Engineer: The target is a bacterial HicB family antitoxin from a type II toxin-antitoxin system.

Target sequence: MSDSIHVVVARGEKYYVADCMEIAVVTQGRTLDELLANLKEAVALHLGGENLSEFGLSEAPRLVITYETPALTDVA

Starting minibinder: MSAAKRRRLKKALAQIEPYHKKEGLFSEEDKELVNKAHARAIRRTGVEISDEQFEAAEKSSAAAIKIVEEILEENA

This is the structural model for those sequences.
């Protein structure tokens, strides 16, 4: 039973893409704020009316979002 | 295929179809990220697809849609 839904975020040319590990949810946004809003909506719709134990999830799962970005600024 | 897997596959399809209708707004780099995420989402439903189907879905939202629709029809 997991308390968390893990989400991997990648950035292409113009869009961020979120890919959930525990559920089949994919969403996109032009900004991280837009992406997060779309992700929350998509997860809520995907899980709405579902038995969360069928997904291996607890009653109030958290989103754990991973976005890898360079630690050093792009100054070179 | 179980009722849960069928429901999950339908939900994955419902995310791919709207993207496919607007994919012309995405650059090739953006499309690559989204299509790969969609292919992974299909597998996360628990429905088996061949390596050939997975590779096709990674490259094309139209192929992903066709693959999912064929599976749903065959497993009605």
């Amino acid at each position: 039973m997991s308390d968390s839904i893990h989400v991997v975020v990648a950035r292409g040319e113009k869009y961020y893409v979120a890919d959930c590990m525990e559920i089949a949810v994919v969403t996109q946004g032009r900004t991280l704020d837009e992406l997060l809003a779309n992700l929350k909506e998509a997860v809520a719709l995907h899980l709405g009316g579902e038995n969360l134990s069928e997904f291996g999830l607890s009653e109030a799962p958290r989103l754990v979002i991973t976005y890898e970005t360079p630690a050093l600024t792009d100054v070179a | 295929m179980s009722a849960a897997k069928r429901r999950r596959l339908k939900k994955a399809l419902a995310q791919i179809e709207p993207y496919h209708k607007k994919e012309g707004l995405f650059s090739e780099e953006d499309k690559e990220l989204v299509n790969k995420a969609h292919a992974r989402a299909i597998r996360r439903t628990g429905v088996e697809i061949s390596d050939e189907q997975f590779e096709a879905a990674e490259k094309s939202s139209a192929a992903a849609i066709k693959i999912v629709e064929e599976i749903l029809e065959e497993n009605a």

Analyst: All structures and outcomes here are computed, with binding judged by a structure predictor's interface score rather than by experiment.

Engineer: The first step makes D30F, L33I and V34Q in the binder's second helix. What happens?

Analyst: D30 hydrogen-bonds to the target backbone at E13, K14 and Y15. L33 rests on target A10, R11 and V17, and V34 also meets V17. The variant is predicted to bind far worse, so the starting design remains the template. No reliable pose emerges. Phenylalanine cannot supply the aspartate's hydrogen bonds, a plausible cause, but any of the edits could contribute.

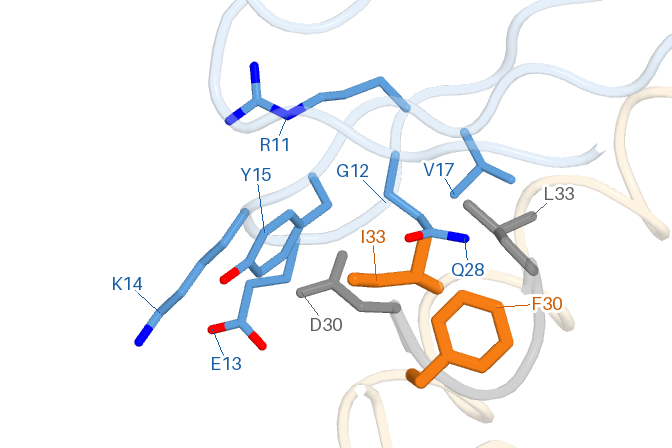
D30F and L33I overlaid on the earlier pose near target R11 to Y15 and V17, with old side chains gray, new ones orange and target residues blue. Here and below, any dashes link polar atoms that lie close in one sampled model; the description keeps to bonds found in a majority of the models.

Engineer: What about K22R in the first helix?

Analyst: K22 has no consistent contact with the target. The variant is far inferior by the score. Arginine finds no steady partner either, but the pose shifts, and binder R7 and R8 lose their bonds to target E54. Local contacts do not explain that shift.

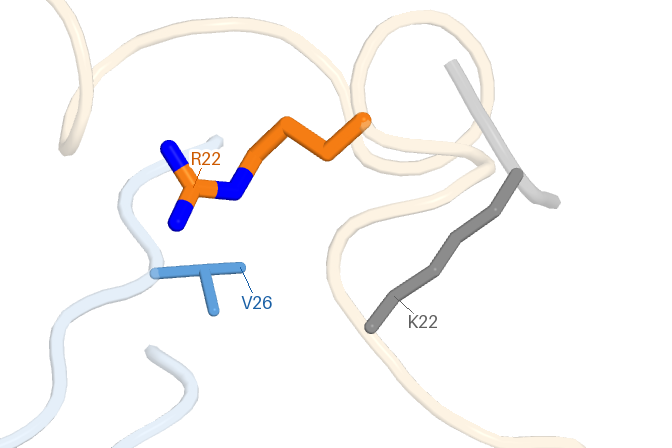
K22R near target V26, with the old binder overlaid on the new pose.

Engineer: And A4R, near the start of that helix?

Analyst: A4 only grazes target E54. This edit is predicted to be very damaging, leaving no dependable placement for the binder. Arginine beside glutamate might seem attractive, and the contacts offer no reason for the result.

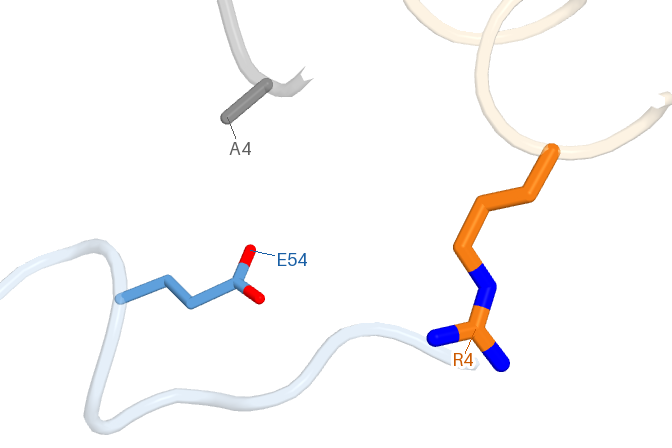
A4R overlaid on the earlier pose beside target E54.

Engineer: How does H38L fare in the second helix?

Analyst: H38 lies against target V26. The edit is predicted to be tolerated, without a gain, so the template stays. Leucine meets the same valine, suggesting that this contact needs nonpolar surface more than histidine's polar atoms.

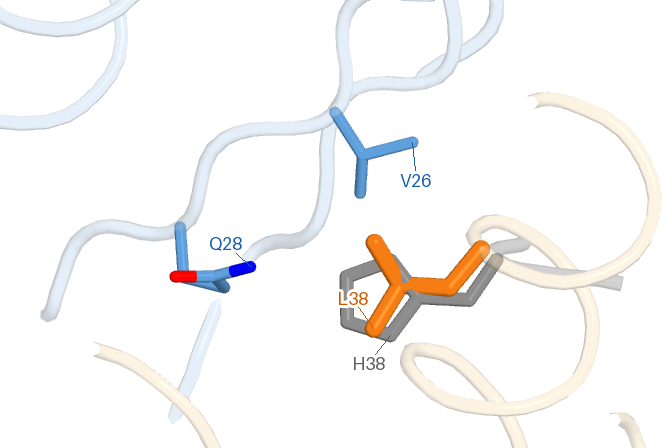
H38L with target V26 and Q28.

Engineer: What does K11S do in the first helix?

Analyst: K11 leans on target H46, hydrogen-bonds to its backbone and forms a salt bridge with target E50. Predicted binding is about unchanged, and the edit is not kept. Serine loses the salt bridge but still touches and hydrogen-bonds to H46, so that charge pair appears dispensable.

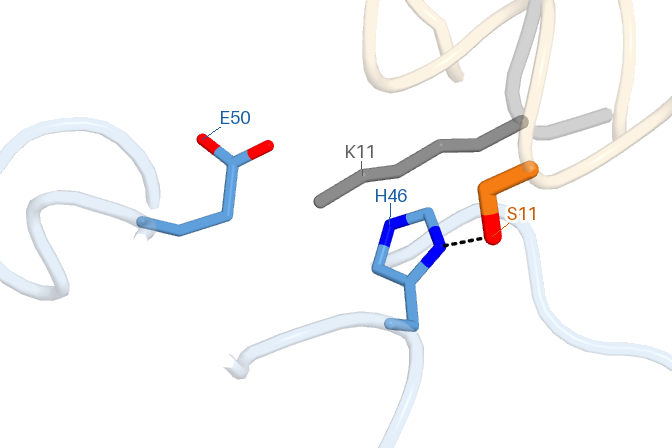
K11S with target H46 and E50.

Engineer: Suppose F26Y, V34W and A37G come together?

Analyst: F26, in the loop before the second helix, contacts target Y15 and Q28. V34 meets target V17, and A37 sits against target D19 and V26. This is a much poorer predicted binder, with no trustworthy pose. Tryptophan may crowd the target's strands and glycine may loosen the helix, but the edits cannot be separated.

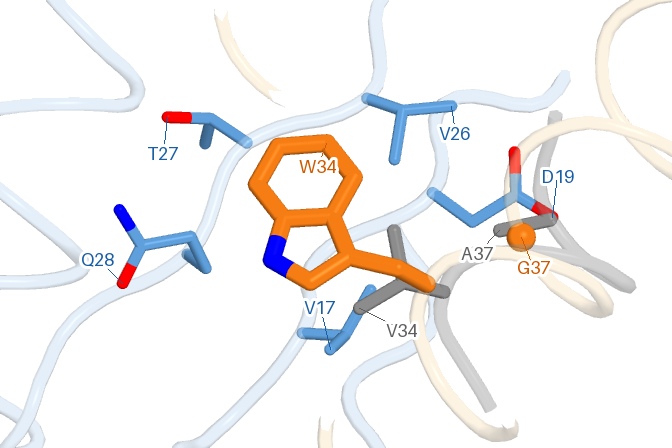
V34W and A37G with target V17, D19, V26 and Q28.

Engineer: What about V34I with F54Y?

Analyst: V34 touches target V17, while binder F54, in the third helix, has no regular target partner. The pair is far inferior by the score, and its placement is uncertain. Even one extra carbon might crowd position 34, or the tyrosine might disturb the binder's fold.

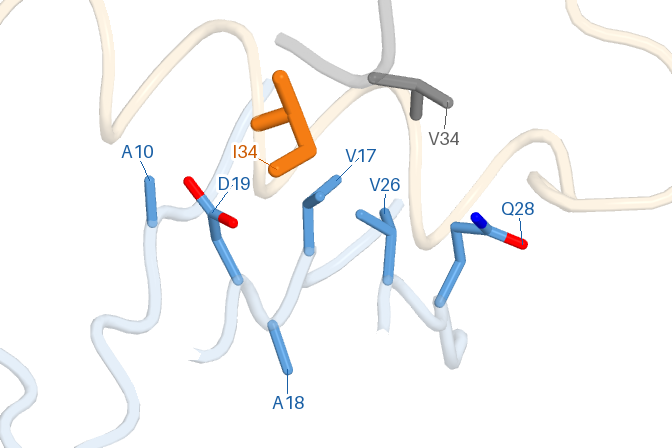
V34I overlaid on the earlier pose near target V17, V26 and Q28.

Engineer: The next step combines A4R, H38L and T45V. How does it compare?

Analyst: A4 brushes target E54, H38 meets target V26, and T45 in the second helix skims target A24. The combination is level by the score and is not adopted. R4 now lies against E54, L38 and V45 keep the earlier contacts, and binder K11 gains a hydrogen bond to the backbone of target G48. Binder R44 stops packing against target C20. The damage from A4R alone thus seems to depend on context.

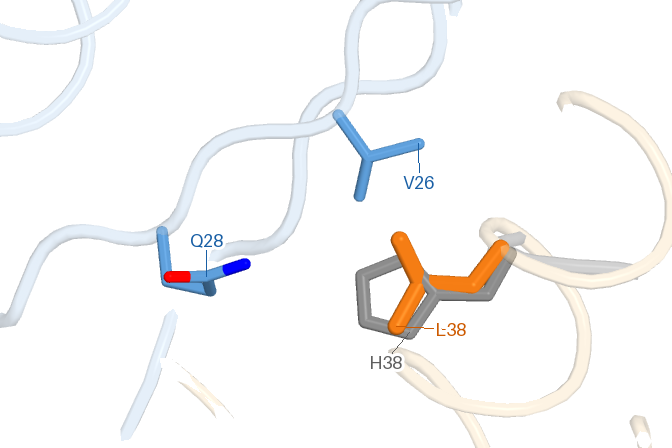
H38L beside target V26 and Q28.

Engineer: And R44L, late in the second helix?

Analyst: R44 forms a salt bridge with target D19, hydrogen-bonds to the backbone of target C20 and rests against C20 and M21. The edit is predicted to be tolerated, leaving the template unchanged. Leucine settles on target E22, I23 and A24, while binder R40 takes up contacts with C20 and M21. Binder R7 and R8 lose their bonds to target E54, so gains and losses may cancel.

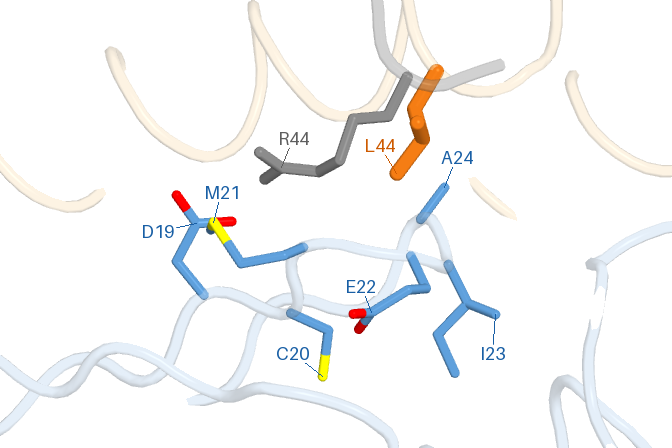
R44L with target D19 through A24.

Engineer: What comes of Q15I, H38K and A41V?

Analyst: Q15, in the first helix, touches target V25 and hydrogen-bonds to the backbone of target V26. H38 contacts V26 too, and A41 meets target A24. The variant is predicted to bind much worse. I15, V41 and binder Y19 all pack against V26, but the hydrogen bond is gone and K38 has no steady partner. Added nonpolar contact apparently cannot offset those losses, though no single edit can be blamed.

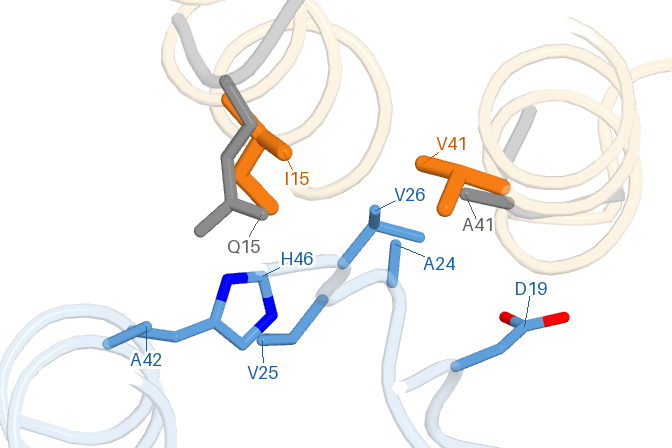
Q15I and A41V with target A24, V25 and V26.

Engineer: How about L25F with A37D?

Analyst: L25, ending the first helix, has no lasting target contact, whereas A37 faces target D19 and V26. The pair is predicted to be highly damaging, and no convincing pose results. A likely factor is that aspartate puts extra bulk and negative charge beside D19, although L25F may contribute.

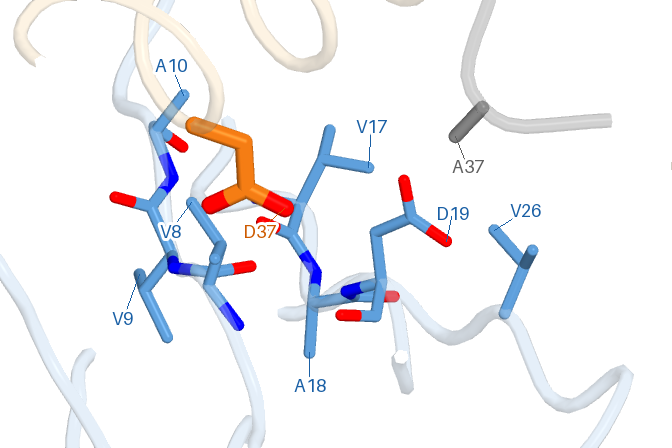
A37D overlaid on the earlier pose near target V17, D19 and V26.

Engineer: And A41F with R44Y?

Analyst: A41 sits on target A24, and R44 engages target D19, C20 and M21. The result is a far poorer predicted binder that cannot be placed reliably. Since leucine is tolerated at 44, losing arginine seems an insufficient explanation. One or both rings may be too bulky here.

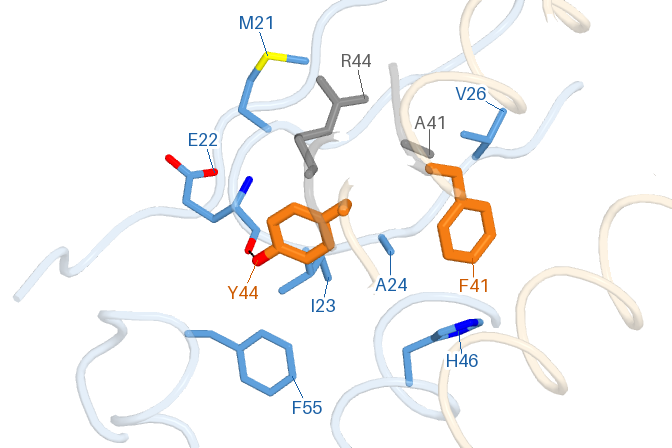
A41F and R44Y with target M21 through A24 and V26.

Engineer: What does D30R do by itself?

Analyst: D30 nestles against target E13, K14 and Y15 and bonds to their backbone. The variant is far inferior by the score, with no credible pose. A carboxylate can accept hydrogen bonds from a loop's backbone NH groups, and arginine, a long, positive donor, probably cannot take its place.

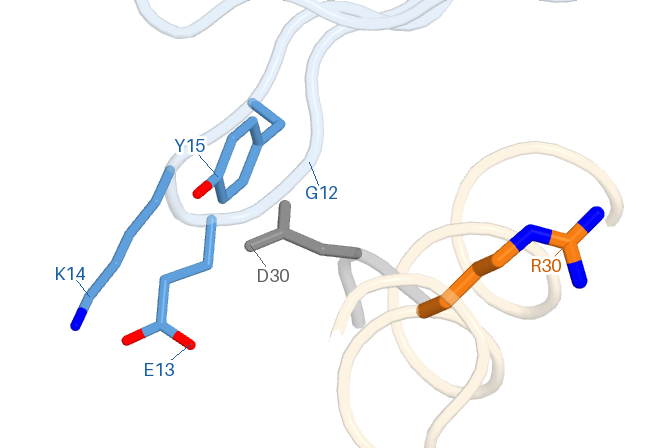
D30R overlaid on the earlier pose beside target G12 through Y15.

Engineer: What about A4L with H38F?

Analyst: A4 scarcely reaches target E54, and H38 rests on target V26. The pair is predicted to bind better and becomes the template. L4 makes fuller contact with E54, while F38 stays against V26. Leucine's reach and a more hydrophobic ring could both help, but this step does not divide the credit.

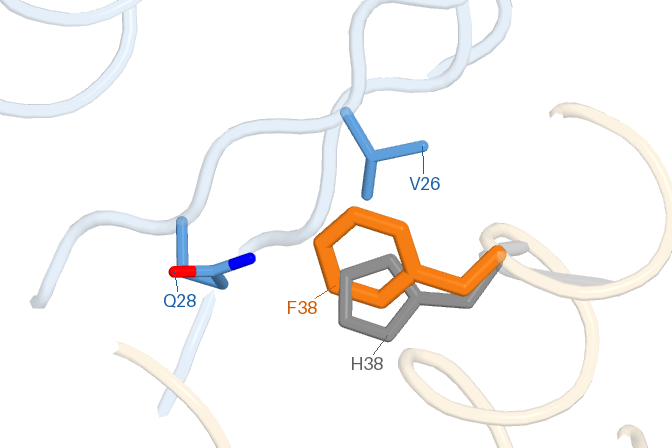
H38F with target V26 and Q28.

Engineer: On that template, how does R8T fare?

Analyst: R8, in the first helix, hydrogen-bonds to the backbone of target E54 and touches target F55. The edit is predicted to be advantageous and is carried forward. Threonine keeps the F55 contact without the hydrogen bond. A short side chain may lose less flexibility on binding, though the contacts alone do not explain the gain.

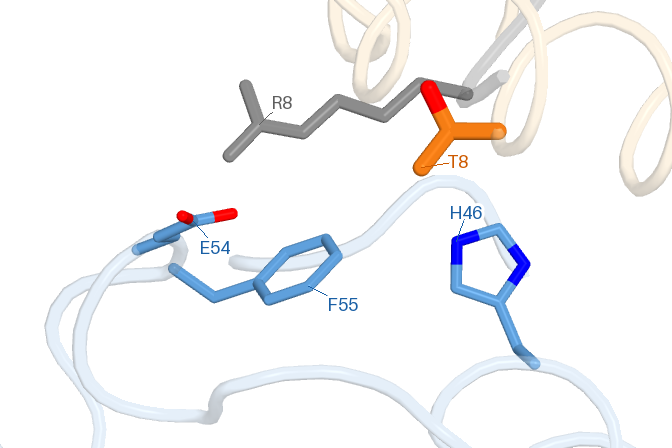
R8T with target H46, E54 and F55.

Engineer: And Q15W?

Analyst: In this template, Q15 hydrogen-bonds to the target backbone at A24 and V26. The variant is predicted to bind far worse. Tryptophan lies against V26 without either bond, and binder V34 loses contact with target Q28. As with the variant containing Q15I, this suggests that packing is a poor substitute for glutamine's backbone bonding.

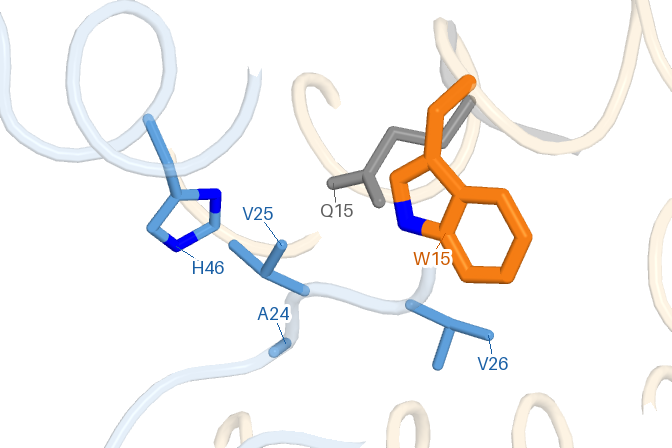
Q15W with target A24, V25, V26 and H46.

Engineer: What happens with L4A, restoring the original residue?

Analyst: L4 rests against target E54 and F55. The reversal is inferior by the score, so leucine stays. Alanine only brushes E54 and misses F55, which supports a contribution from leucine's reach to this target helix.

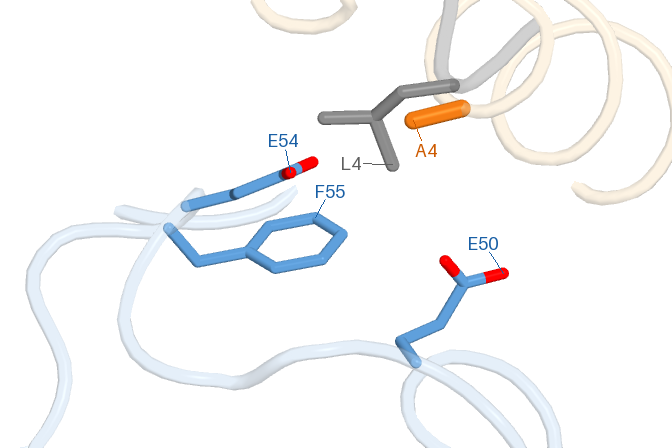
L4A with target E50, E54 and F55.

Engineer: How do A12V, A64G and A76Q fare together?

Analyst: A12, in the first helix, lightly touches target A24. A64 in the fourth helix and A76 at the binder's end have no steady target contacts. This is a better predicted binder, and all three edits enter the template. V12 still only grazes A24 and the others gain no partners, so the contacts leave the improvement unexplained.

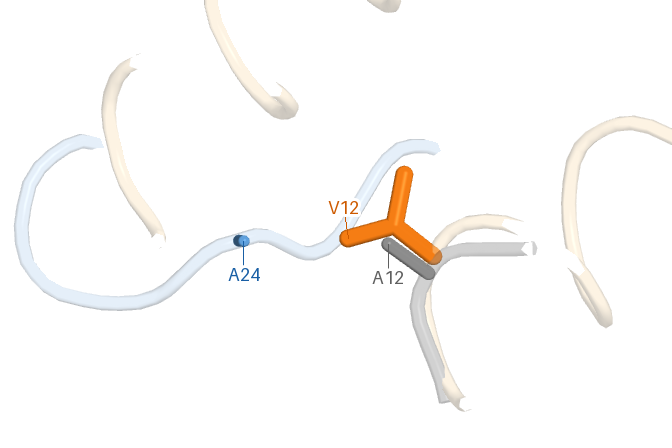
A12V beside target A24.

Engineer: And D30N?

Analyst: D30 still holds the backbone of target E13, K14 and Y15. The edit is predicted to be strongly damaging and is not kept. Asparagine retains hydrogen bonds to those residues, but binder S27 loses its hydrogen bond to target E13, and binder E29 loses contact with E13. Alongside the phenylalanine and arginine variants, this suggests that the negative charge matters as well as the shape.

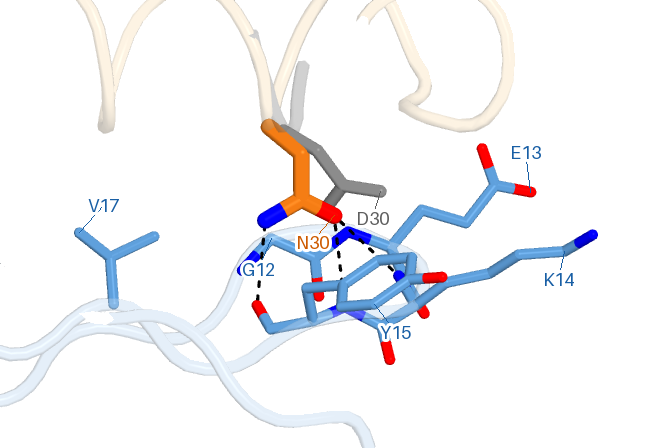
D30N with target G12 through Y15 and V17.

Engineer: Which design comes out best, and what does this target want from a binder?

Analyst: The best carries A4L, R8T, A12V, H38F, A64G and A76Q. It is predicted to bind far better than the start, with a confidently modelled interface.

Final sequence: MSALKRRTLKKVLAQIEPYHKKEGLFSEEDKELVNKAFARAIRRTGVEISDEQFEAAEKSSAAGIKIVEEILEENQ

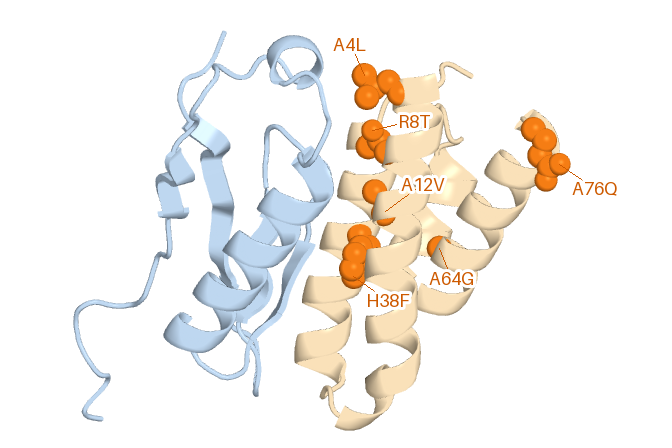
The final complex, with the target pale blue, the binder pale orange and side chains that differ from the start as orange spheres.

Analyst: The predictions favor two polar anchors on the target's backbone: aspartate at binder position 30 for target E13 to Y15, and glutamine at 15 for target A24 and V26. Along the second helix, they favor keeping L33, V34, A37 and A41 against the target's strands and adjoining loop, although these change only in combinations. Binder F26 on target Y15 and Q28, and binder R40 paired with target D19, also persist without being tested alone.

Nonpolar side chains suit binder position 4, where leucine reaches target E54 and F55, and position 38, where phenylalanine covers target V26. Threonine is preferred to arginine at 8, though its F55 contact is not evident in the final complex. Binder positions 11 and 44 are more forgiving, accepting serine and leucine respectively.

The predictions argue against replacing binder D30, even with asparagine, or trading Q15's hydrogen bonds for bulk. They also disfavor K22R and A4R on its own, for unclear reasons. More tentatively, they favor avoiding larger side chains at binder positions 34 and 41, and glycine or an acid at 37, opposite target D19.